A lysine on a strand of the target, the NTF2-related export protein of Oikopleura dioica, meets both CDR1 and CDR2 of the starting nanobody, at a site otherwise built largely from helices. All complexes here are modelled, and the binding outcomes are predictions drawn from them rather than measurements.

Target: MNDKEFKERTEDAEQAAQQLCDSYYECLDKKRHQIHRMYAESSILIYDGKRLKSQDEIKKQLNEGDESNHRIETLDVQPVDDSMTDGKSSFLISAAGSVRFGTKSAIQKVFNHHFVVAKVDGHLKIISQTVRHFSEIERRR

Starting nanobody: DVQLQASGGGSVQAGGSLRLSCVASQNISDFILLGWYRQVPGSQRERVALILDYLPSYAGSVEGRFTISRDNAKNSIYLQMNNLKPEDSAVYYCRAFSTNIYWGQGTQVTVSS

Folding the sequences together gives this model.
Amino acid sequence: MNDKEFKERTEDAEQAAQQLCDSYYECLDKKRHQIHRMYAESSILIYDGKRLKSQDEIKKQLNEGDESNHRIETLDVQPVDDSMTDGKSSFLISAAGSVRFGTKSAIQKVFNHHFVVAKVDGHLKIISQTVRHFSEIERRR
Amino acid sequence: DVQLQASGGGSVQAGGSLRLSCVASQNISDFILLGWYRQVPGSQRERVALILDYLPSYAGSVEGRFTISRDNAKNSIYLQMNNLKPEDSAVYYCRAFSTNIYWGQGTQVTVSS
């Protein structure tokens, strides 16, 4: 693959990742009861170290959380080699930023979220994800 | 090998409407990102509207006036263009992305004052 083709594919992957993440955090912050639809039935989520091994477990975990307001500050994307995903187009998304949990005494944290996304039955789904939160308040400067 | 065939361009007076169609040679459910770009001679192609599954996004200059949609049964995407302005005049191209990028042939849209 030449440099021009790589650049163009990377740019398309970046556009897709941006649109998916905008939809994901909008859903997570404002329509959380529907968030499970962005995952496949067998998707795996590592949520602050806790392993969740199905769409149903993911739905339960995410719906138990406080209200959130995410702000993405950085977004990186990398196309993944077809051999790693059974020949399906896929990419790795790394999103980082800040999130406020709660409404009145909101707790602000820094997040790192990593997504592997691929087409599953004609729909783009998060097939694997790692979520990590860090306390901004507990990190004295 | 994927082929995209765009159609529906034409001439229209300002304020008018046109509907563009793009038919793919394979199942459009296989693509990650589908959309429309446009180009005025001497400029780079610019993004007009994209659809990720069923989630549309638009360039600011067309938001509220253009609507992208898809019909999986017909392997087609559409661009409904309403309230057209002279600055919308361009050659419109459909584009599909999966492992590779595919372009359709352009269809000319001309909007007169």

Numbering runs sequentially along each chain, not by an antibody scheme. Every replacement is made in the incumbent, the best binder so far.

Would dropping S57Y mean missing a better predicted binder?

Prediction: No, modelled binding declines. S57 in CDR2 rests against target Q19. Tyrosine may be too bulky there, but the variant has no reliable pose to confirm this.

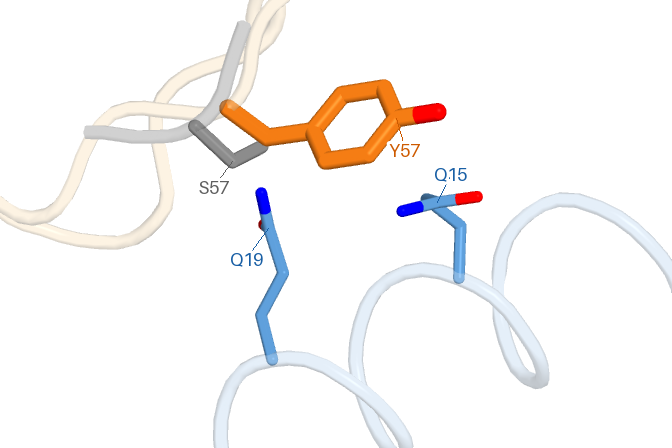
S57Y near target Q15 and Q19, with the old side chain gray, the new one orange and target residues blue. Dashes in these pictures mark polar contacts in a single prediction; a bond that most other predictions lack is treated as absent in the text.

Can L52Y+F97Y out-bind the incumbent in the model?

Prediction: No, it falls far short. Binder L52 lies against target A16, Q19, L20 and L124, and binder F97 against target R9, D12 and A13. Both replacements add size and polarity to packing surfaces, but no dependable complex emerges, and this pair alone cannot separate their effects.

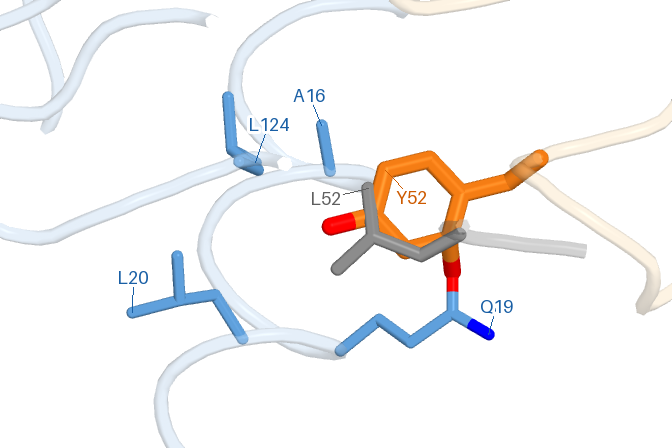
L52Y near target A16, Q19, L20 and L124.

True or false: L50G+D53Y changes predicted binding very little.

Prediction: False; it deteriorates sharply, and the pose is uncertain. Glycine removes the side chain touching target Q15. Tyrosine removes the charge that binder D53 pairs with target K119. Either loss could matter.

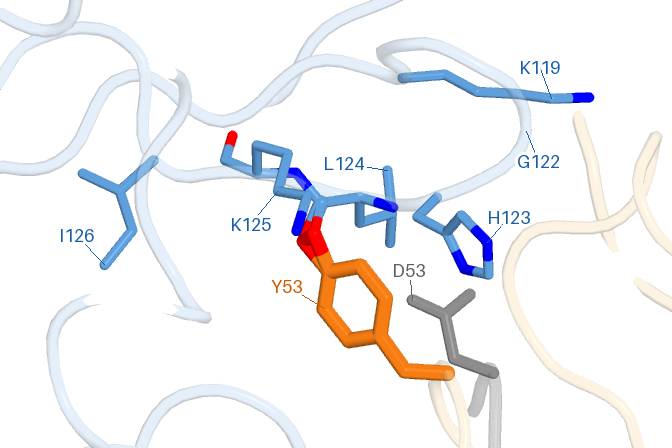
D53Y near target K119, H123 and L124.

Is S29D+P56Q expected to bind more tightly or more loosely than the incumbent?

Prediction: More loosely. Binder S29 hydrogen-bonds to target K119 through its backbone, while binder P56 only grazes target Q19. The variant cannot be placed reliably, and these contacts do not explain the decline.

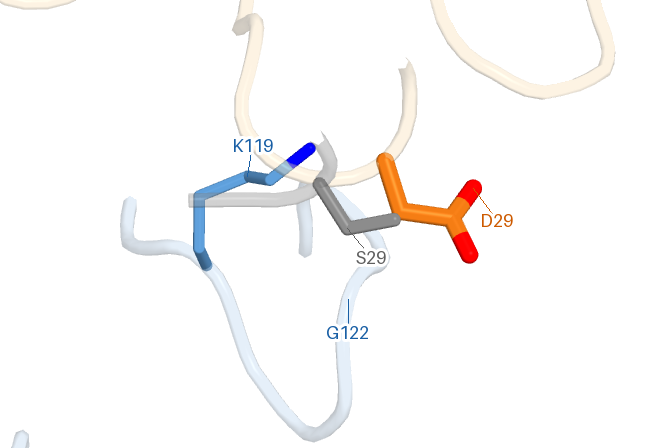
S29D near target K119 and G122.

Is predicted binding enhanced by F97Y?

Prediction: No, it is essentially unaltered, and F97 stays. Either ring covers target R9, D12 and A13, so the hydroxyl seems tolerated. This points to L52Y as the likelier cause of the earlier pair's large decline.

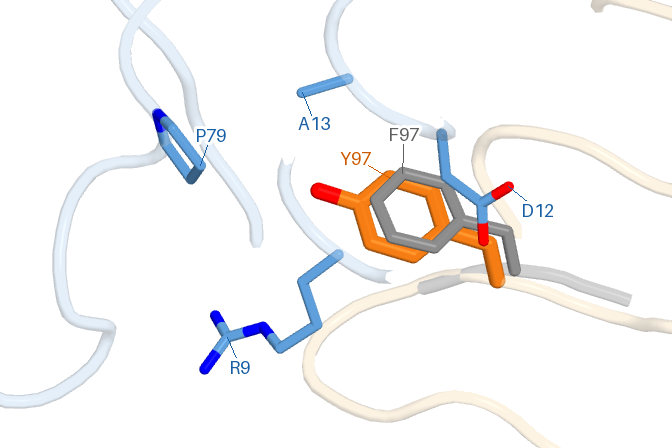
F97Y near target R9, D12 and A13.

Would discarding L50I+R95Y mean losing a better predicted binder?

Prediction: No, computed binding declines, with no trustworthy pose. Tyrosine cannot reproduce the salt bridge from binder R95 to target D12. That is a plausible cause, though isoleucine also reshapes the side chain facing target Q15.

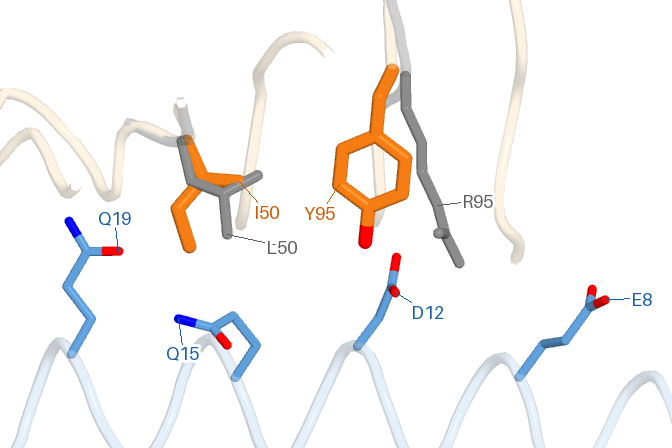
L50I+R95Y laid onto the earlier design's pose, near target E8, D12, Q15 and Q19.

Can L55G out-bind the incumbent in the model?

Prediction: Yes, and it is carried forward. The backbone hydrogen bond to target Q19 survives without a side chain. Neighbouring binder Y54 leaves target H123 to pack on Q19 and L20, adding a backbone hydrogen bond to Q19, while binder L52 releases target L20 and L124. Glycine's flexibility probably lets CDR2 settle differently.

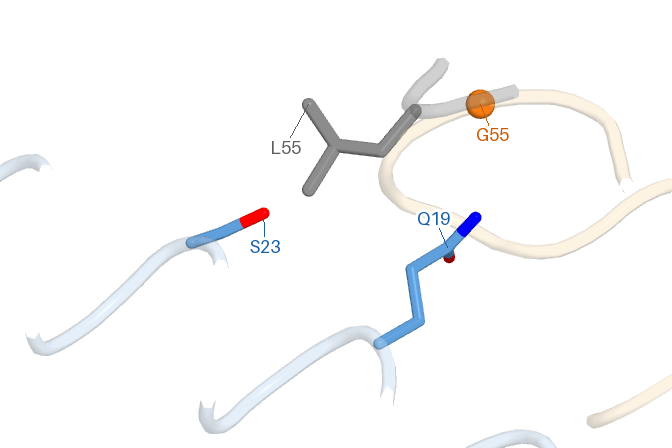
L55G near target Q19 and S23.

True or false: L33Y makes little difference to predicted binding.

Prediction: False; it deteriorates greatly. The tyrosine in CDR1 keeps leucine's contact with target D12 and adds a hydrogen bond to it, but binder L50 loses target Q15. The larger ring may disturb nearby packing by more than the new bond repays.

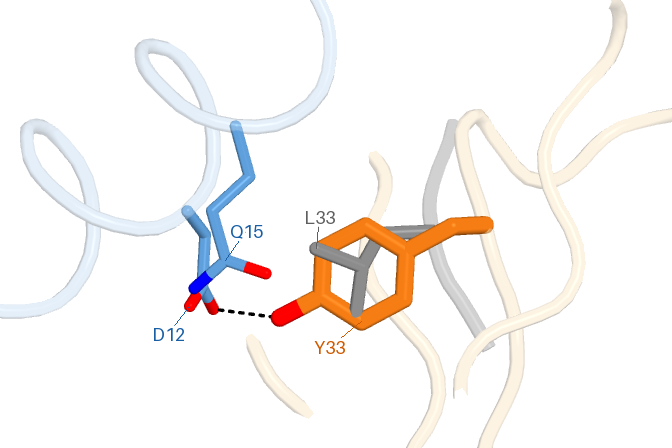
L33Y near target D12 and Q15.

Does the model have L52G+T99S binding more tightly or more loosely?

Prediction: More tightly, and both replacements are kept. In CDR3, serine retains threonine's hydrogen bonds to target R9 and D82 and adds backbone and side-chain bonds to target S89. Glycine gives up leucine's packing, but binder I32 and Y54 now reach target L124, and binder L33 reaches target A16. Freed space, new polar bonds or both may outweigh the contacts lost, including binder Y54's backbone bond to target Q19.

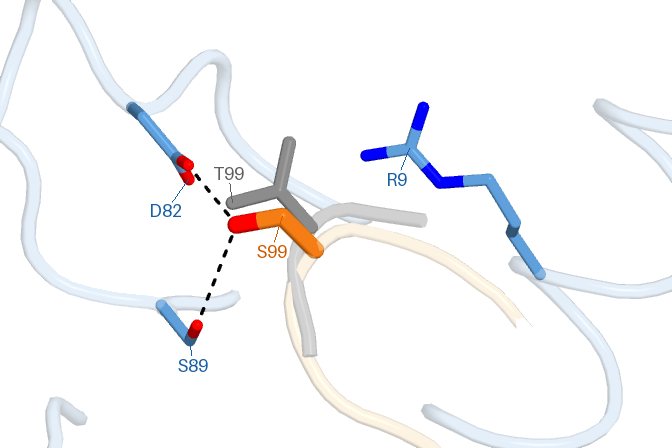
T99S near target R9, D82 and S89.

Does I32L enhance predicted binding?

Prediction: No, it diminishes it. Leucine still touches target S89, F91 and K119 but misses L124. Since the two side chains are isomers, the preference probably reflects isoleucine's shape.

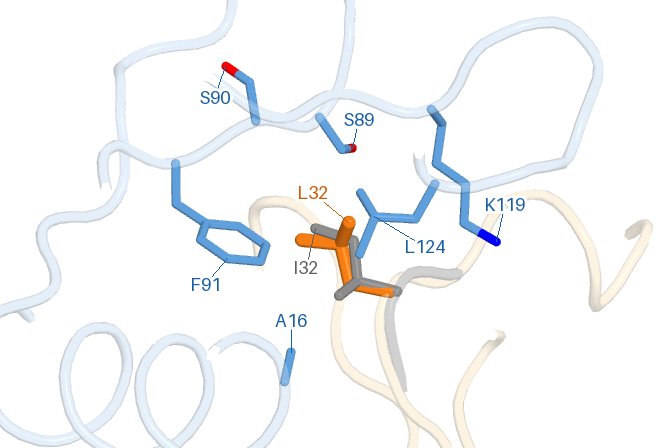
I32L near target S89, F91, K119 and L124.

Would setting aside S29R+L50G mean overlooking a better predicted binder?

Prediction: No, modelled binding weakens. Arginine keeps serine's contacts with target K119 and G122, whereas glycine loses leucine's hold on target Q15. That lost packing is the likelier cause, although neither replacement is tested alone.

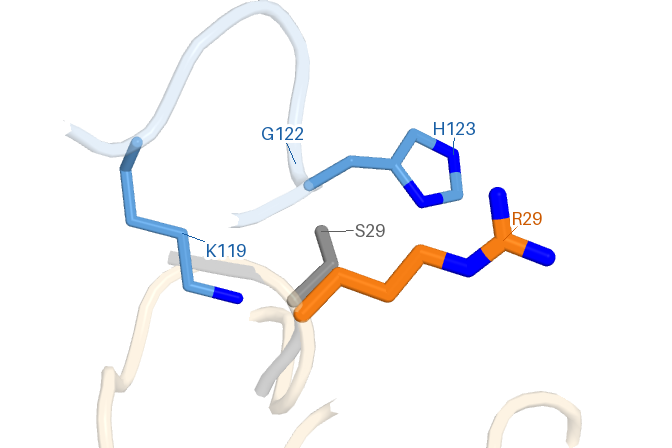
S29R near target K119, G122 and H123.

Can D30R+L33F beat the incumbent's predicted binding?

Prediction: No, it falls short. Binder position 30 only brushes the target with either side chain. Phenylalanine extends leucine's contacts from target Q15 and A16 to D12 and Q19, but binder L50 loses target Q15, and binder Y54 loses its packing and hydrogen bond with target L124. As with L33Y, a ring may crowd its neighbours.

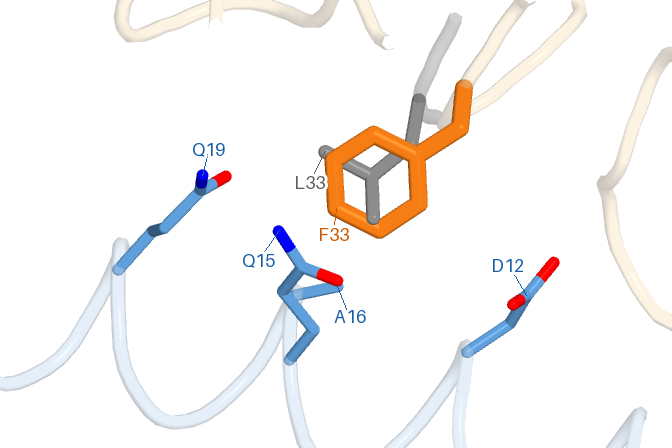
L33F near target D12, Q15, A16 and Q19.

True or false: Y54F+S99N leaves predicted binding nearly unchanged.

Prediction: False; it worsens greatly. Phenylalanine preserves the ring's packing but lacks the hydroxyl that bonds to the backbone of target L124. Asparagine still bonds to target D82 but loses serine's side-chain bond to target S89. Either missing hydrogen bond could contribute.

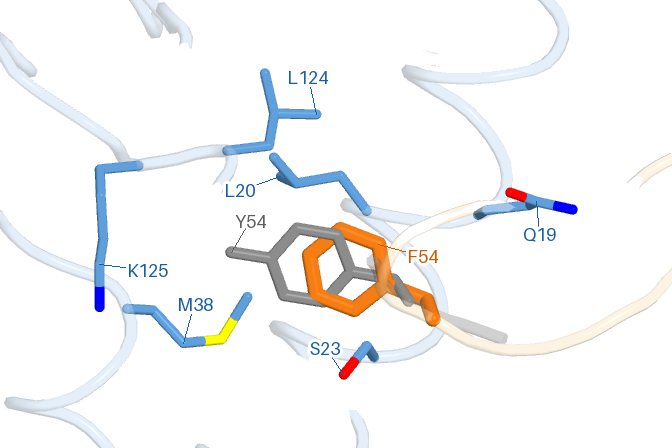
Y54F near target Q19, L20, S23, M38 and L124.

Is tighter or looser binding expected from F31L+Y54L?

Prediction: Far looser, with no convincing pose. Binder F31 meets target K119 through backbone atoms that leucine also has. Binder Y54 uses its ring and hydroxyl across target Q19, L20, S23, M38 and L124, making its loss the stronger suspect, though F31 might support the shape of CDR1.

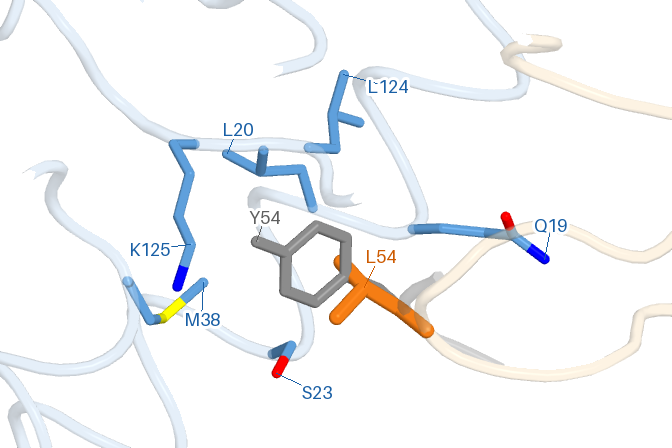
Y54L near target Q19, L20, S23, M38 and L124.

Is computed binding enhanced by D53L+S99P?

Prediction: No, it is greatly diminished, and the placement is unreliable. Leucine cannot form aspartate's salt bridge to target K119 or its hydrogen bond to the backbone of target L124. Proline removes the hydroxyl and backbone NH from a residue bonded to target R9, D82 and S89. Both replacements may be costly.

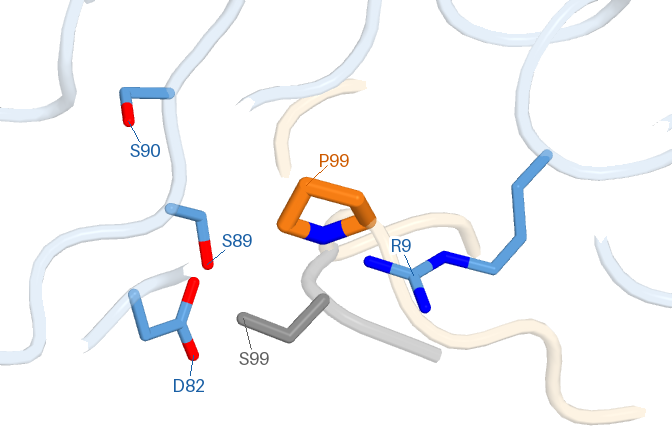
S99P laid onto the earlier design's pose, near target R9, D82 and S89.

Would dropping I51L+P56S mean missing a better predicted binder?

Prediction: Yes, modelled binding improves, and this variant becomes the incumbent. Binder position 51 has no lasting target contact before or after, and position 56 still only skims target Q19. Binder L33 gains target D12, while binder S57 loses a hydrogen bond to target Q19. These contacts do not clearly explain the gain.

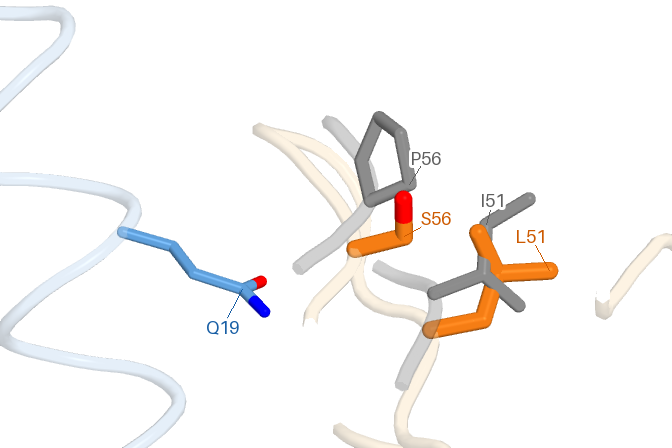
I51L+P56S with target Q19.

Can L33G out-bind the incumbent in the model?

Prediction: No, it falls short. Glycine abandons leucine's packing on target D12, Q15 and A16, and binder F97 loses target R9 and A13. Together with the aromatic variants, this suggests that a medium-sized side chain fits best.

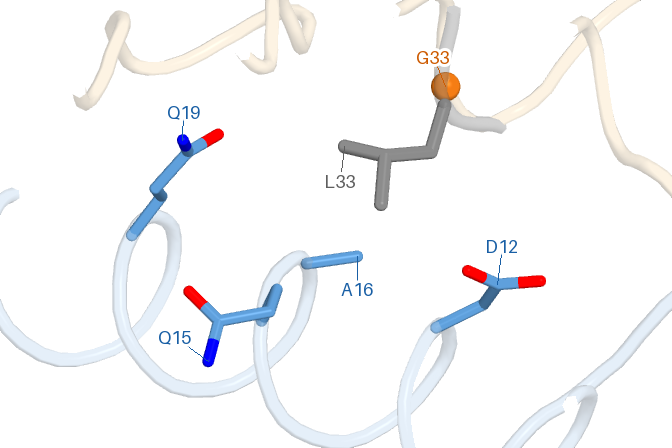
L33G near target D12, Q15, A16 and Q19.

The best design overall carries I51L+L52G+L55G+P56S+T99S. It is predicted to bind far better than the starting nanobody, with a confidently modelled interface.

Final nanobody: DVQLQASGGGSVQAGGSLRLSCVASQNISDFILLGWYRQVPGSQRERVALLGDYGSSYAGSVEGRFTISRDNAKNSIYLQMNNLKPEDSAVYYCRAFSSNIYWGQGTQVTVSS

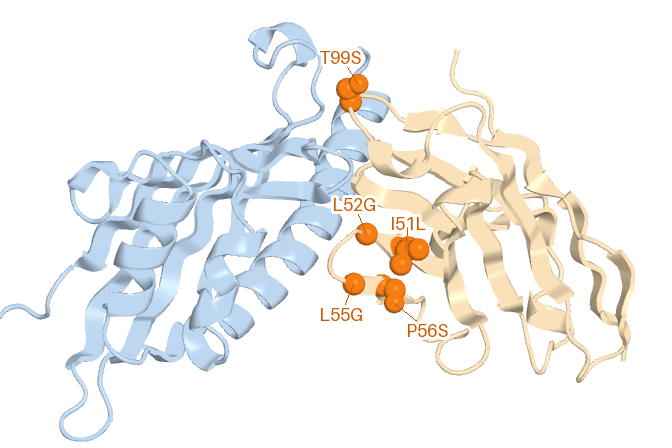
The final complex, with the target pale blue, the binder pale orange and side chains that differ from the start as orange spheres.

The predictions favor a binder that surrounds target K119 with an aspartate at position 53 and backbone hydrogen bonds from positions 29 and 31. Beside these, binder I32 packs on target F91 and L124, while a tyrosine at 54 covers target Q19, L20, S23 and M38 and bonds to the backbone of L124. Along the helical face, the favored binder has leucines at 33 and 50 against target Q15, an arginine at 95 for target D12, and phenylalanine or tyrosine at 97. Glycine is favored at binder position 55, as is the pairing of glycine at 52 with serine at 99, which bonds to target R9, D82 and S89. I51L+P56S is also favored, for no evident reason.

The predictions argue against tyrosine or glycine at binder position 33 and leucine at 32. Less directly, from paired replacements, they also discourage phenylalanine at 33, tyrosine at 52, glycine at 50, and removing the polar groups of binder D53, Y54 or R95.